Trials of a nanobody at the active site of a tyrosine phosphatase

The most distinctive residue of this site is a cysteine. It sits at the base of the signature loop of the protein tyrosine phosphatases, where it serves as the catalytic nucleophile, and an arginine closes the same loop. The target is a protein-tyrosine-phosphatase from Tylenchomorpha, and the binder is a nanobody. All structures and outcomes described here were computed; none was measured.

Target sequence: MFVPPKVPEEKPQKPTILFSICEIRPHLFIAGYGAITEKKLKDHGITHVVDCTNIPKSKCYEGIEYFDVPVDDSEMGRLNKYFESSAEFIEQAKSKGGKTIVYCAAGVSRSAALCMVYLMISEKITLEESYIVVCRARPLIAPNNGFWRQMIDFEKEKTGQNTVQLLKGMNRPVPSVYLNKSKIIGST
Starting nanobody: QVQLQESGGGLVQAGGSLRLSCKASGISFVFDAMTWYRQAPGKERELVALILVTGDIETVDSVKGRFTISRDNVQNTVYLEMNNLKPEDTAVYYCNAADFDEEEEYWGQGTQVTVSS

Predicted starting complex, target first:
């Protein structure tokens, strides 16, 4: 008896970075604004949002608590004003059994910096170690150099340590952690 | 039907500048995001810069300070001003436009940028 071959099932396309939500910890997620839909937030069990976009009247969903960080992705942006308060918001959510997503326009700079600072505060790890954790979850992160300076200053103020340096580059400084990025995300 | 047309690519010496444009047509609304991606030979397509309809932007580290994204919401056009170009910027540059609520995105056909040393 001949059985006709089944039609091959089309392989699902990998979503672009625009629609990806990345898990840093069971209670902590990072994304760009395009990934933020009510369905995806519910599917991940999100109860709290740190909104690092600088968008007037950005969308807010019922049943979710919001913390706004209206800072531009520029070297002049004062993200450090929100370091401790955003970390407190994330930790309070965790203590209630909640889950927080931190997002900015592309999930590359503002949200990455705040996630790194939260990990430094909550887990008492170095700036270098916090970069490794967040970069493994979302390899495209690259806080702008103003945010790097603010995080470096924050680490020194809180711990006396200086685990990341802005190294001289041809046109702009480069954070020292970038030299080992291939080891961080797996070089294969 | 939605169509994206890139322009402004070409051959340029290292240190030079180019301005890419991408015009969206065939729609009656503005896109939530317009994005430039690039793909070098043998590599995966990577995000370069994104601008939201509100003007909020993010740019990847390798081009920060050299590339500037902007958009004209009336014309549904996105621009990429590329300065101090380097050989590693050589790639096909793709325009992307996204409707976040429908999770739909549209791609242009790409424009070649070649930076000679």
């Amino acid at each position: 008896m001949f059985v006709p071959p089944k039609v091959p099932e089309e392989k699902p396309q990998k979503p672009t970075i625009l629609f990806s939500i990345c898990e840093i910890r069971p209670h902590l997620f990072i994304a760009g604004y395009g990934a933020i839909t009510e369905k995806k937030l519910k599917d991940h069990g999100i109860t709290h949002v740190v909104d690092c976009t600088n968008i007037p009247k950005s969308k807010c969903y019922e049943g979710i608590e919001y913390f706004d960080v209206p800072v531009d992705d520029s070297e002049m942006g004062r993200l450090n004003k929100y370091f401790e308060s955003s970390a407190e918001f994330i930790e309070q959510a965790k203590s209630k059994g909640g889950k927080t997503i931190v997002y900015c326009a592309a999930g590359v700079s503002r949200s990455a910096a705040l996630c790194m600072v939260y990990l430094m505060i909550s887990e008492k790890i170095t700036l270098e170690e916090s970069y490794i954790v967040v970069c493994r979850a979302r390899p495209l992160i690259a806080p702008n150099n103003g945010f790097w300076r603010q995080m470096i200053d924050f680490e020194k103020e809180k711990t006396g340590q200086n685990t990341v340096q802005l190294l001289k580059g041809m046109n702009r400084p480069v954070p020292s952690v970038y030299l080992n990025k291939s080891k961080i995300i797996g070089s294969t | 039907q939605v169509q994206l047309q890139e322009s402004g690519g070409g051959l340029v010496q290292a240190g030079g500048s180019l301005r890419l444009s991408c015009k969206a047509s065939g729609i009656s609304f503005v896109f939530d995001a317009m994005t430039w991606y690039r793909q070098a030979p043998g590599k995966e397509r990577e995000l370069v810069a994104l601008i939201l309809v509100t003007g909020d932007i993010e740019t990847v580290d390798s081009v920060k300070g050299r590339f500037t994204i902007s958009r004209d919401n009336v014309q549904n056009t996105v621009y990429l001003e590329m300065n101090n170009l380097k050989p590693e910027d050589t790639a096909v540059y793709y325009c992307n436009a996204a409707d976040f609520d429908e999770e739909e995105e549209y791609w242009g056909q790409g424009t070649q940028v070649t930076v000679s040393s």

Residues are numbered sequentially along each chain, not by an antibody scheme. The cysteine is the target's Cys104, and the loop runs through Ala105, Ala106, Gly107, Val108 and Ser109 to Arg110. In the starting model, the binder's CDR2 lay over this loop, while its CDR3 reached toward the target's Thr16, Phe19, Tyr33 and Lys40. The starting nanobody was the first reference.

1. Trial 1 combined two CDR2 mutations, D56N and E58V. In the reference, Asp56 formed a salt bridge with the target's Arg110 and a hydrogen bond to the backbone of Asn54. Glu58 also paired with Arg110, and its side chain hydrogen-bonded to the backbone of the signature loop. The double mutant ranked worse, so the reference stayed. Neither new side chain was placed with confidence. A likely reason is the loss of negative charge facing Arg110, though the two mutations could not be separated.

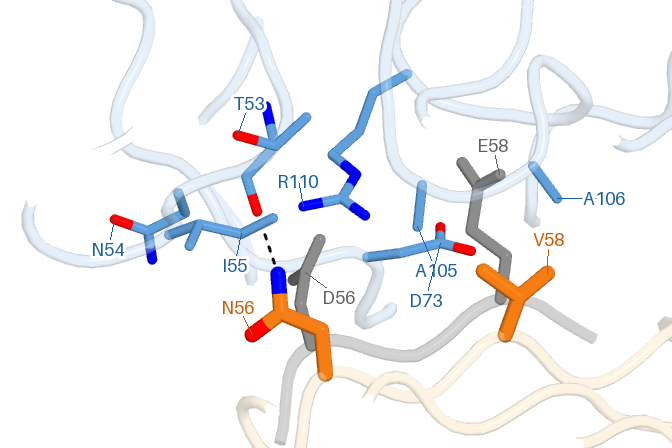
D56N and E58V near the target's Asn54, Asp73, Ala106 and Arg110, with the old side chains gray, the new ones orange and the target's residues blue. Throughout, dashed lines are the polar contacts of just the one model drawn; some don't hold up in repeat predictions, and the text doesn't count them.

2. Trial 2 made one mutation, E58K, at the same glutamate that bridged to Arg110 and bonded to the loop backbone. One could have argued for it, since the target's Asp73 sat close by and repelled a negative charge. In silico, the variant underperformed the reference, which was kept. Lys58 had no reliable placement. The probable problem was charge: lysine would have met Arg110 with a like charge.

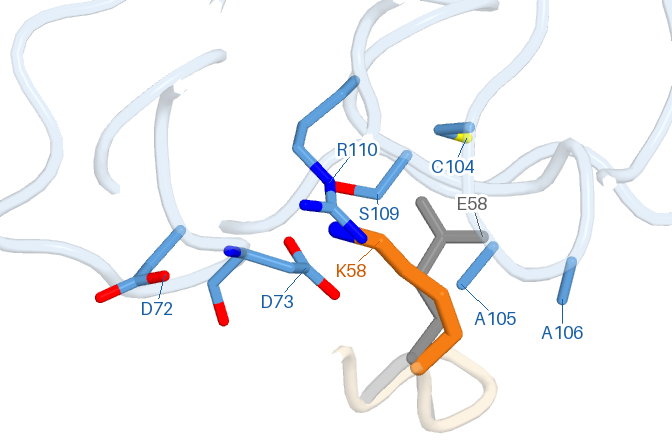
E58K laid onto the earlier design's pose, near the target's Asp73, Ala106, Ser109 and Arg110.

3. Trial 3 paired L50F in CDR2 with E105L in CDR3. Leu50 had packed against the target's Ala105 and Ala106; Glu105 had hydrogen-bonded to Thr16 and packed on Thr16 and Phe19. Predicted affinity was much lower, and the reference was unchanged. The model gave no dependable position for Phe50 or Leu105. Leucine could not have replaced the hydrogen bond to Thr16, which may have contributed, but the share of each mutation stayed unknown.

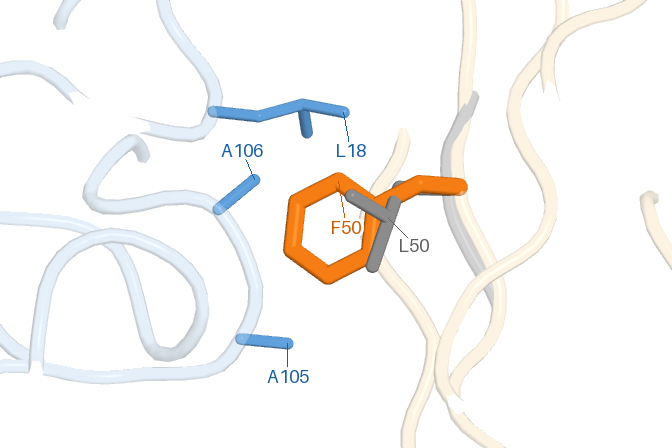
L50F laid onto the earlier design's pose, near the target's Leu18, Ala105 and Ala106.

4. Trial 4 was A98W, in CDR3. Ala98 had made only a marginal contact with the target's Leu18. The variant ranked far worse than the reference, which stayed in place. Trp98 could not be positioned with confidence, so the contacts did not explain the drop; perhaps so large a side chain was poorly accommodated there.

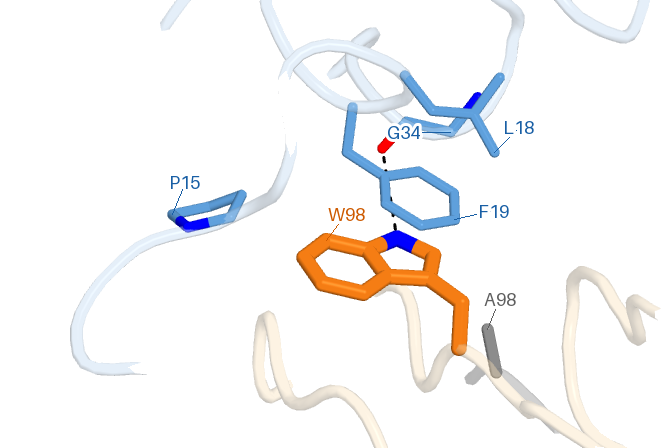
A98W near the target's Pro15, Leu18, Phe19 and Gly34.

5. Trial 5 returned to the same alanine, with its slight contact to Leu18, and made A98L. Leucine is greasy like tryptophan but smaller and not aromatic. This variant also ranked worse, though not by the large margin of A98W, and the reference held. No trustworthy pose emerged for Leu98. Added bulk was again a plausible cause, but not one the contacts could confirm.

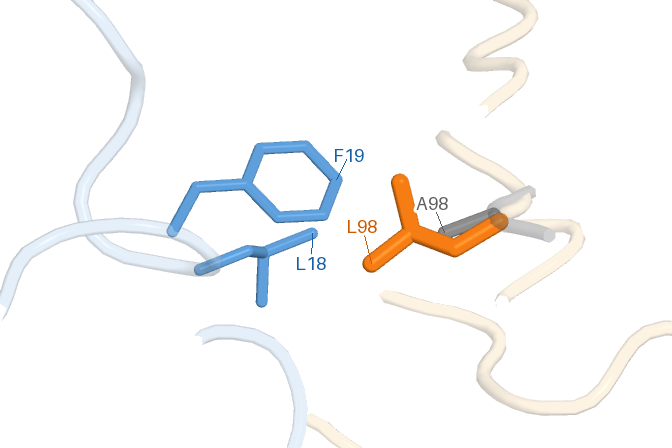
A98L laid onto the earlier design's pose, near the target's Leu18 and Phe19.

6. Trial 6 joined E58V to E105V. It thus altered both the glutamate bound to Arg110 and the signature loop, and the one hydrogen-bonded to Thr16. The pair underperformed by a wide margin in silico, leaving the reference as it was. Both valines lacked a confident placement. Valine has neither charge nor hydrogen-bonding groups in its side chain, so the polar contacts at both positions were probably lost; which loss mattered more was not resolved.

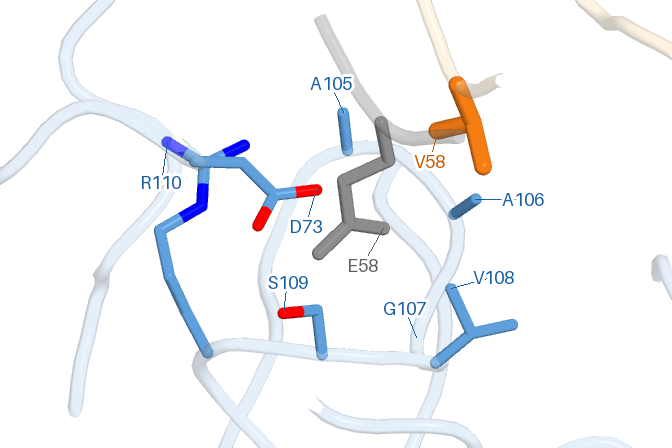
E58V near the target's Asp73, Ala106, Ser109 and Arg110.

7. Trial 7 tested L52W alone. Leu52, in CDR2, had packed on the target's Tyr33, Ile55 and Ala105. Predicted affinity fell steeply, and the reference remained. The model was unsure where Trp52 belonged. Since leucine already touched three target residues, the likeliest difficulty was size, with too little room for a large aromatic ring.

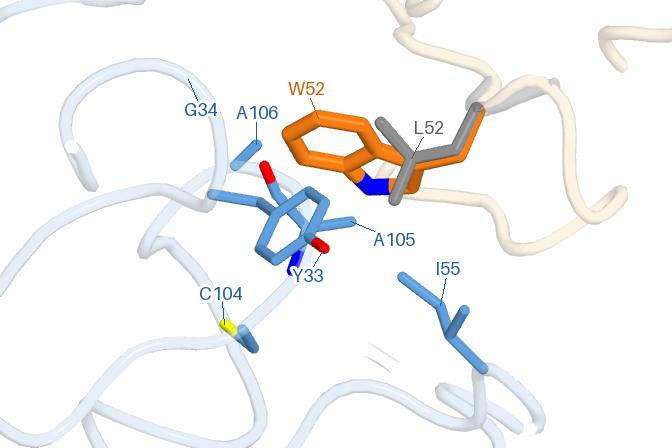
L52W laid onto the earlier design's pose, near the target's Tyr33, Ile55 and Ala105.

8. Trial 8 was D99E, in CDR3, a mutation that kept the charge and lengthened the side chain. Asp99 had no steady contact with the target. The variant outperformed the reference in silico and was carried forward, so the reference now had Glu99. The new side chain only grazed the target's Phe19. Elsewhere, the binder's Asp61 gained a hydrogen bond to the backbone of Asn145. These small changes did not clearly explain the gain.

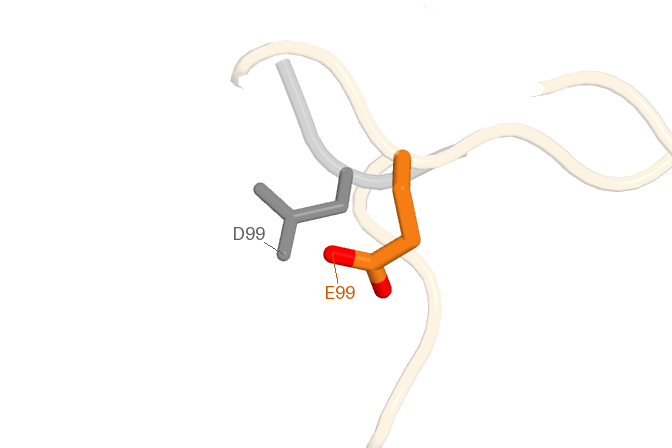
D99E, with no target residue close enough to be drawn.

9. Trial 9 put V30T in CDR1 together with E99D, which restored the starting residue at position 99. Val30 had touched nothing steadily, and Glu99 had only brushed Phe19. The combination ranked worse, and the reference kept Val30 and Glu99. Thr30 still made no steady contact, and Asp99 also just skimmed Phe19. Glu58, though not mutated, lost its hydrogen bond to the backbone of Ala105 and its packing on Ser109. That loss fitted the lower rank, but neither mutation could be singled out.

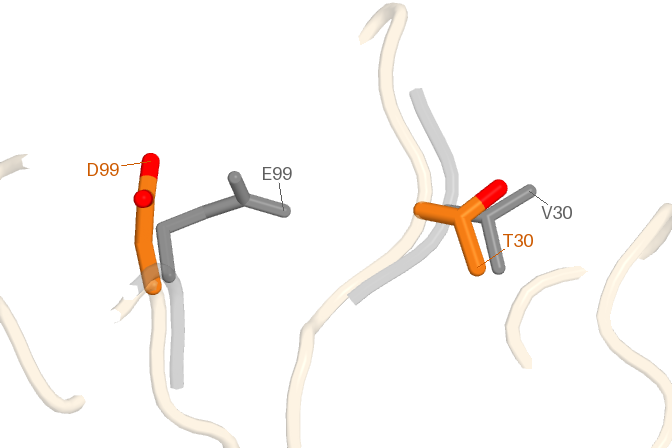
V30T and E99D, with no target residue close enough to be drawn.

10. Trial 10 combined T59I with F100D. Thr59, in CDR2, had used its backbone to hydrogen-bond with the target's Asp73. Phe100, in CDR3, had packed on Phe19, Tyr33 and Gly34. The double mutant ranked far worse, and the reference did not change. Neither replacement was confidently placed. Aspartate is small and charged, so it probably could not replace the packing of Phe100, though T59I may have contributed too.

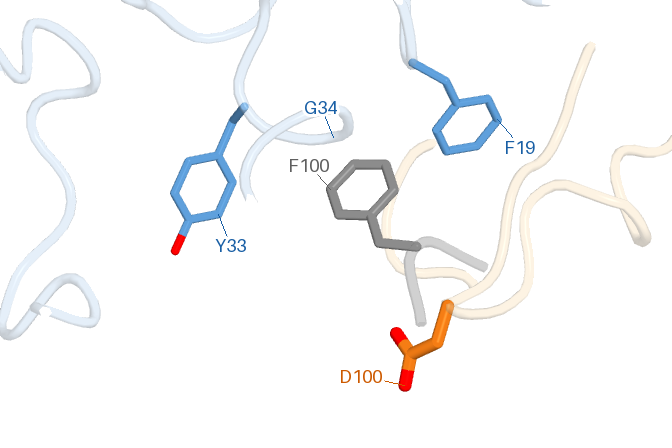
F100D laid onto the earlier design's pose, near the target's Phe19, Tyr33 and Gly34.

11. Trial 11 made L52V and E103A. In the current reference, Leu52 packed on Tyr33 and Ala105, while Glu103 formed a salt bridge with the target's Lys40 and packed on Phe19. In silico, the variant fell far short of the reference, which was retained. Val52 and Ala103 both lacked a settled pose. Alanine cannot form a salt bridge, and valine is shorter than leucine; either loss, or both, could have been responsible.

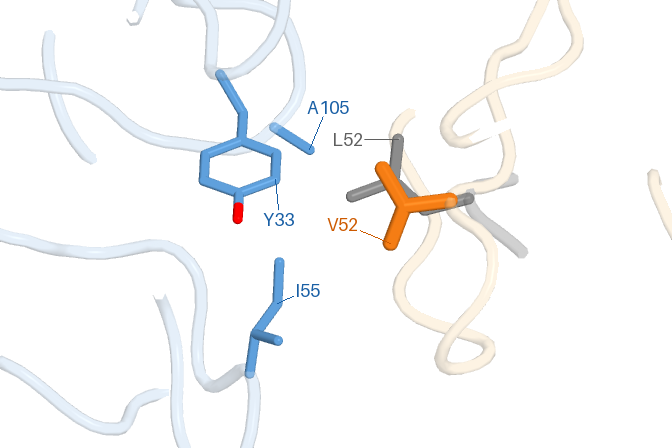
L52V near the target's Tyr33, Ile55 and Ala105.

12. Trial 12 joined T54F to E58M, both in CDR2. Thr54 had packed on the target's Ile55; Glu58 held its salt bridge with Arg110 and its hydrogen bonds to the loop backbone. Predicted affinity was lower, and the reference stood. Here the model did give contacts, in a shifted pose: Phe54 still packed on Ile55, while Met58 packed only on Ala106 and Val108. Methionine's uncharged side chain had lost the salt bridge and hydrogen bonds, a probable reason, although T54F was not tested separately.

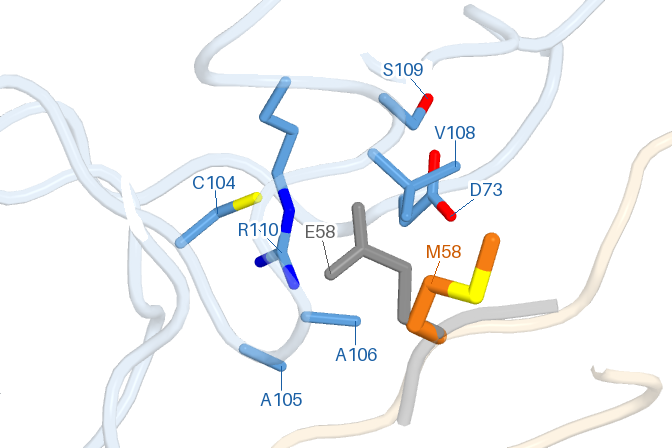
E58M near the target's Asp73, Ala106, Val108, Ser109 and Arg110.

13. Trial 13 paired V53S in CDR2 with F100R in CDR3. Val53 had no steady contact, whereas Phe100 packed on Phe19, Tyr33 and Gly34. The variant ranked better and became the new reference, with Ser53 and Arg100. Ser53 still touched nothing steadily. Arg100 hydrogen-bonded to Tyr33 and to the backbone of Ile36, and packed on Tyr33, Gly34 and Thr37. Some contacts disappeared, including Asp61's hydrogen bond to Asn145. Arginine's long, polar side chain plausibly helped, but the pair was never split.

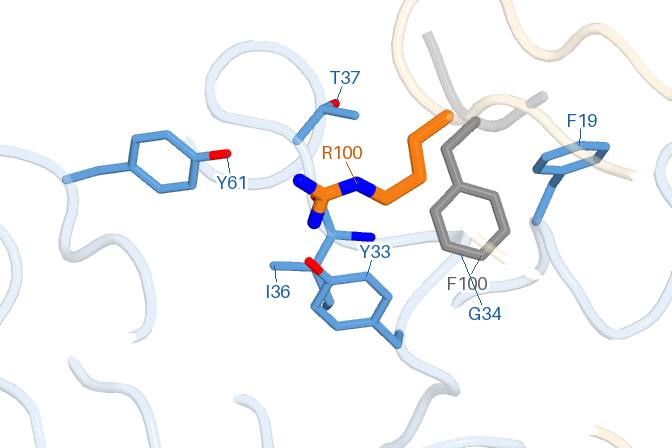
F100R near the target's Phe19, Tyr33, Gly34, Ile36 and Thr37.

14. Trial 14 was R100N, a single mutation at the arginine that hydrogen-bonded to Tyr33 and the backbone of Ile36. It ranked far worse, so Arg100 stayed in the reference. Asn100 packed only on Gly34, and a new contact between the binder's Asp56 and Ile55 did not make up the difference. Asparagine is polar too, but shorter, which probably explains the lost hydrogen bonds.

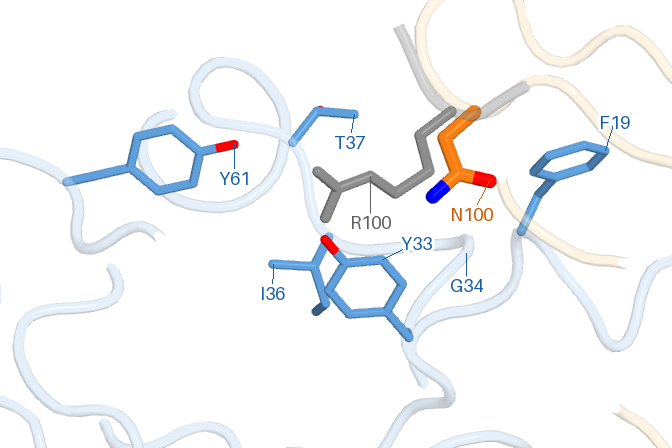
R100N near the target's Tyr33, Gly34, Ile36 and Thr37.

15. Trial 15 made A98W again, now with Ser53, Glu99 and Arg100 in the reference. Ala98 packed on the target's Phe19 in this setting. This time the mutation outperformed the reference in silico and was carried forward. Trp98 packed on Phe19 and Gly34 and hydrogen-bonded to the backbone of Gly34. Asp61 regained its bond to the backbone of Asn145, and Glu88 gained one to Asn171. The broad aromatic side chain probably covered more of the target. Why it suited this background and not the starting one was not isolated.

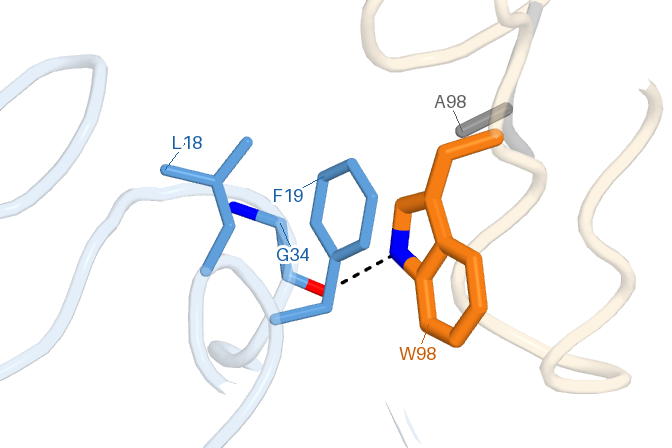
A98W near the target's Leu18, Phe19 and Gly34.

That was the last trial, and its design was the overall best. It carried V53S, A98W, D99E and F100R, and ranked far better than the starting nanobody.

Final nanobody: QVQLQESGGGLVQAGGSLRLSCKASGISFVFDAMTWYRQAPGKERELVALILSTGDIETVDSVKGRFTISRDNVQNTVYLEMNNLKPEDTAVYYCNAWERDEEEEYWGQGTQVTVSS

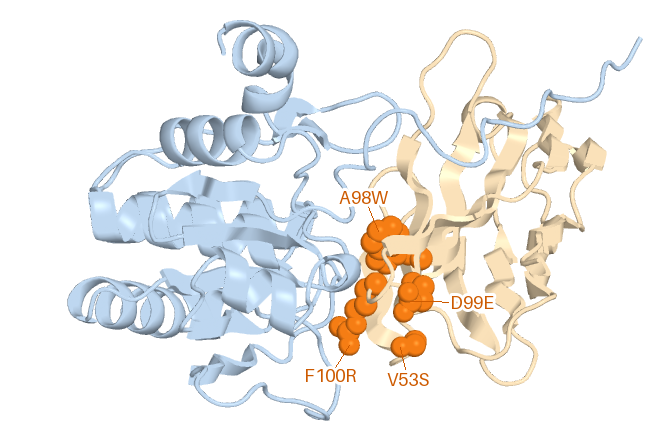
The whole final complex, with the target pale blue, the binder pale orange and the side chains that differ from the start shown as orange spheres.

What does this target want from a binder? The predictions favor an acidic side chain at the signature loop. Glu58 met Arg110 and the loop backbone, and lysine alone ranked worse there; valine and methionine also did, though always with a companion mutation. Asp56 appeared to support the same arginine, but was never tested alone.

Beside the loop, the predictions favor leucine at position 52: tryptophan alone was much worse, and valine was too in a pair. Leu50 is best left in place, with more doubt, since its only replacement came with another mutation.

In CDR3, position 100 favors a long side chain that can hydrogen-bond near Tyr33 and Ile36. Arginine did this, while asparagine alone was far worse. Glu103 facing Lys40 and Glu105 facing Thr16 are also worth keeping, though both were changed only in pairs. Glutamate at position 99 ranked better than aspartate, for reasons the contacts leave unclear.

Position 98 carries the widest lesson. Tryptophan ranked far worse on the starting design and better once its surroundings had changed, so a rejected mutation can merit another trial on a new background. What to avoid, on these predictions, is removing the acidic group at position 58, crowding position 52, or shortening the side chain at position 100.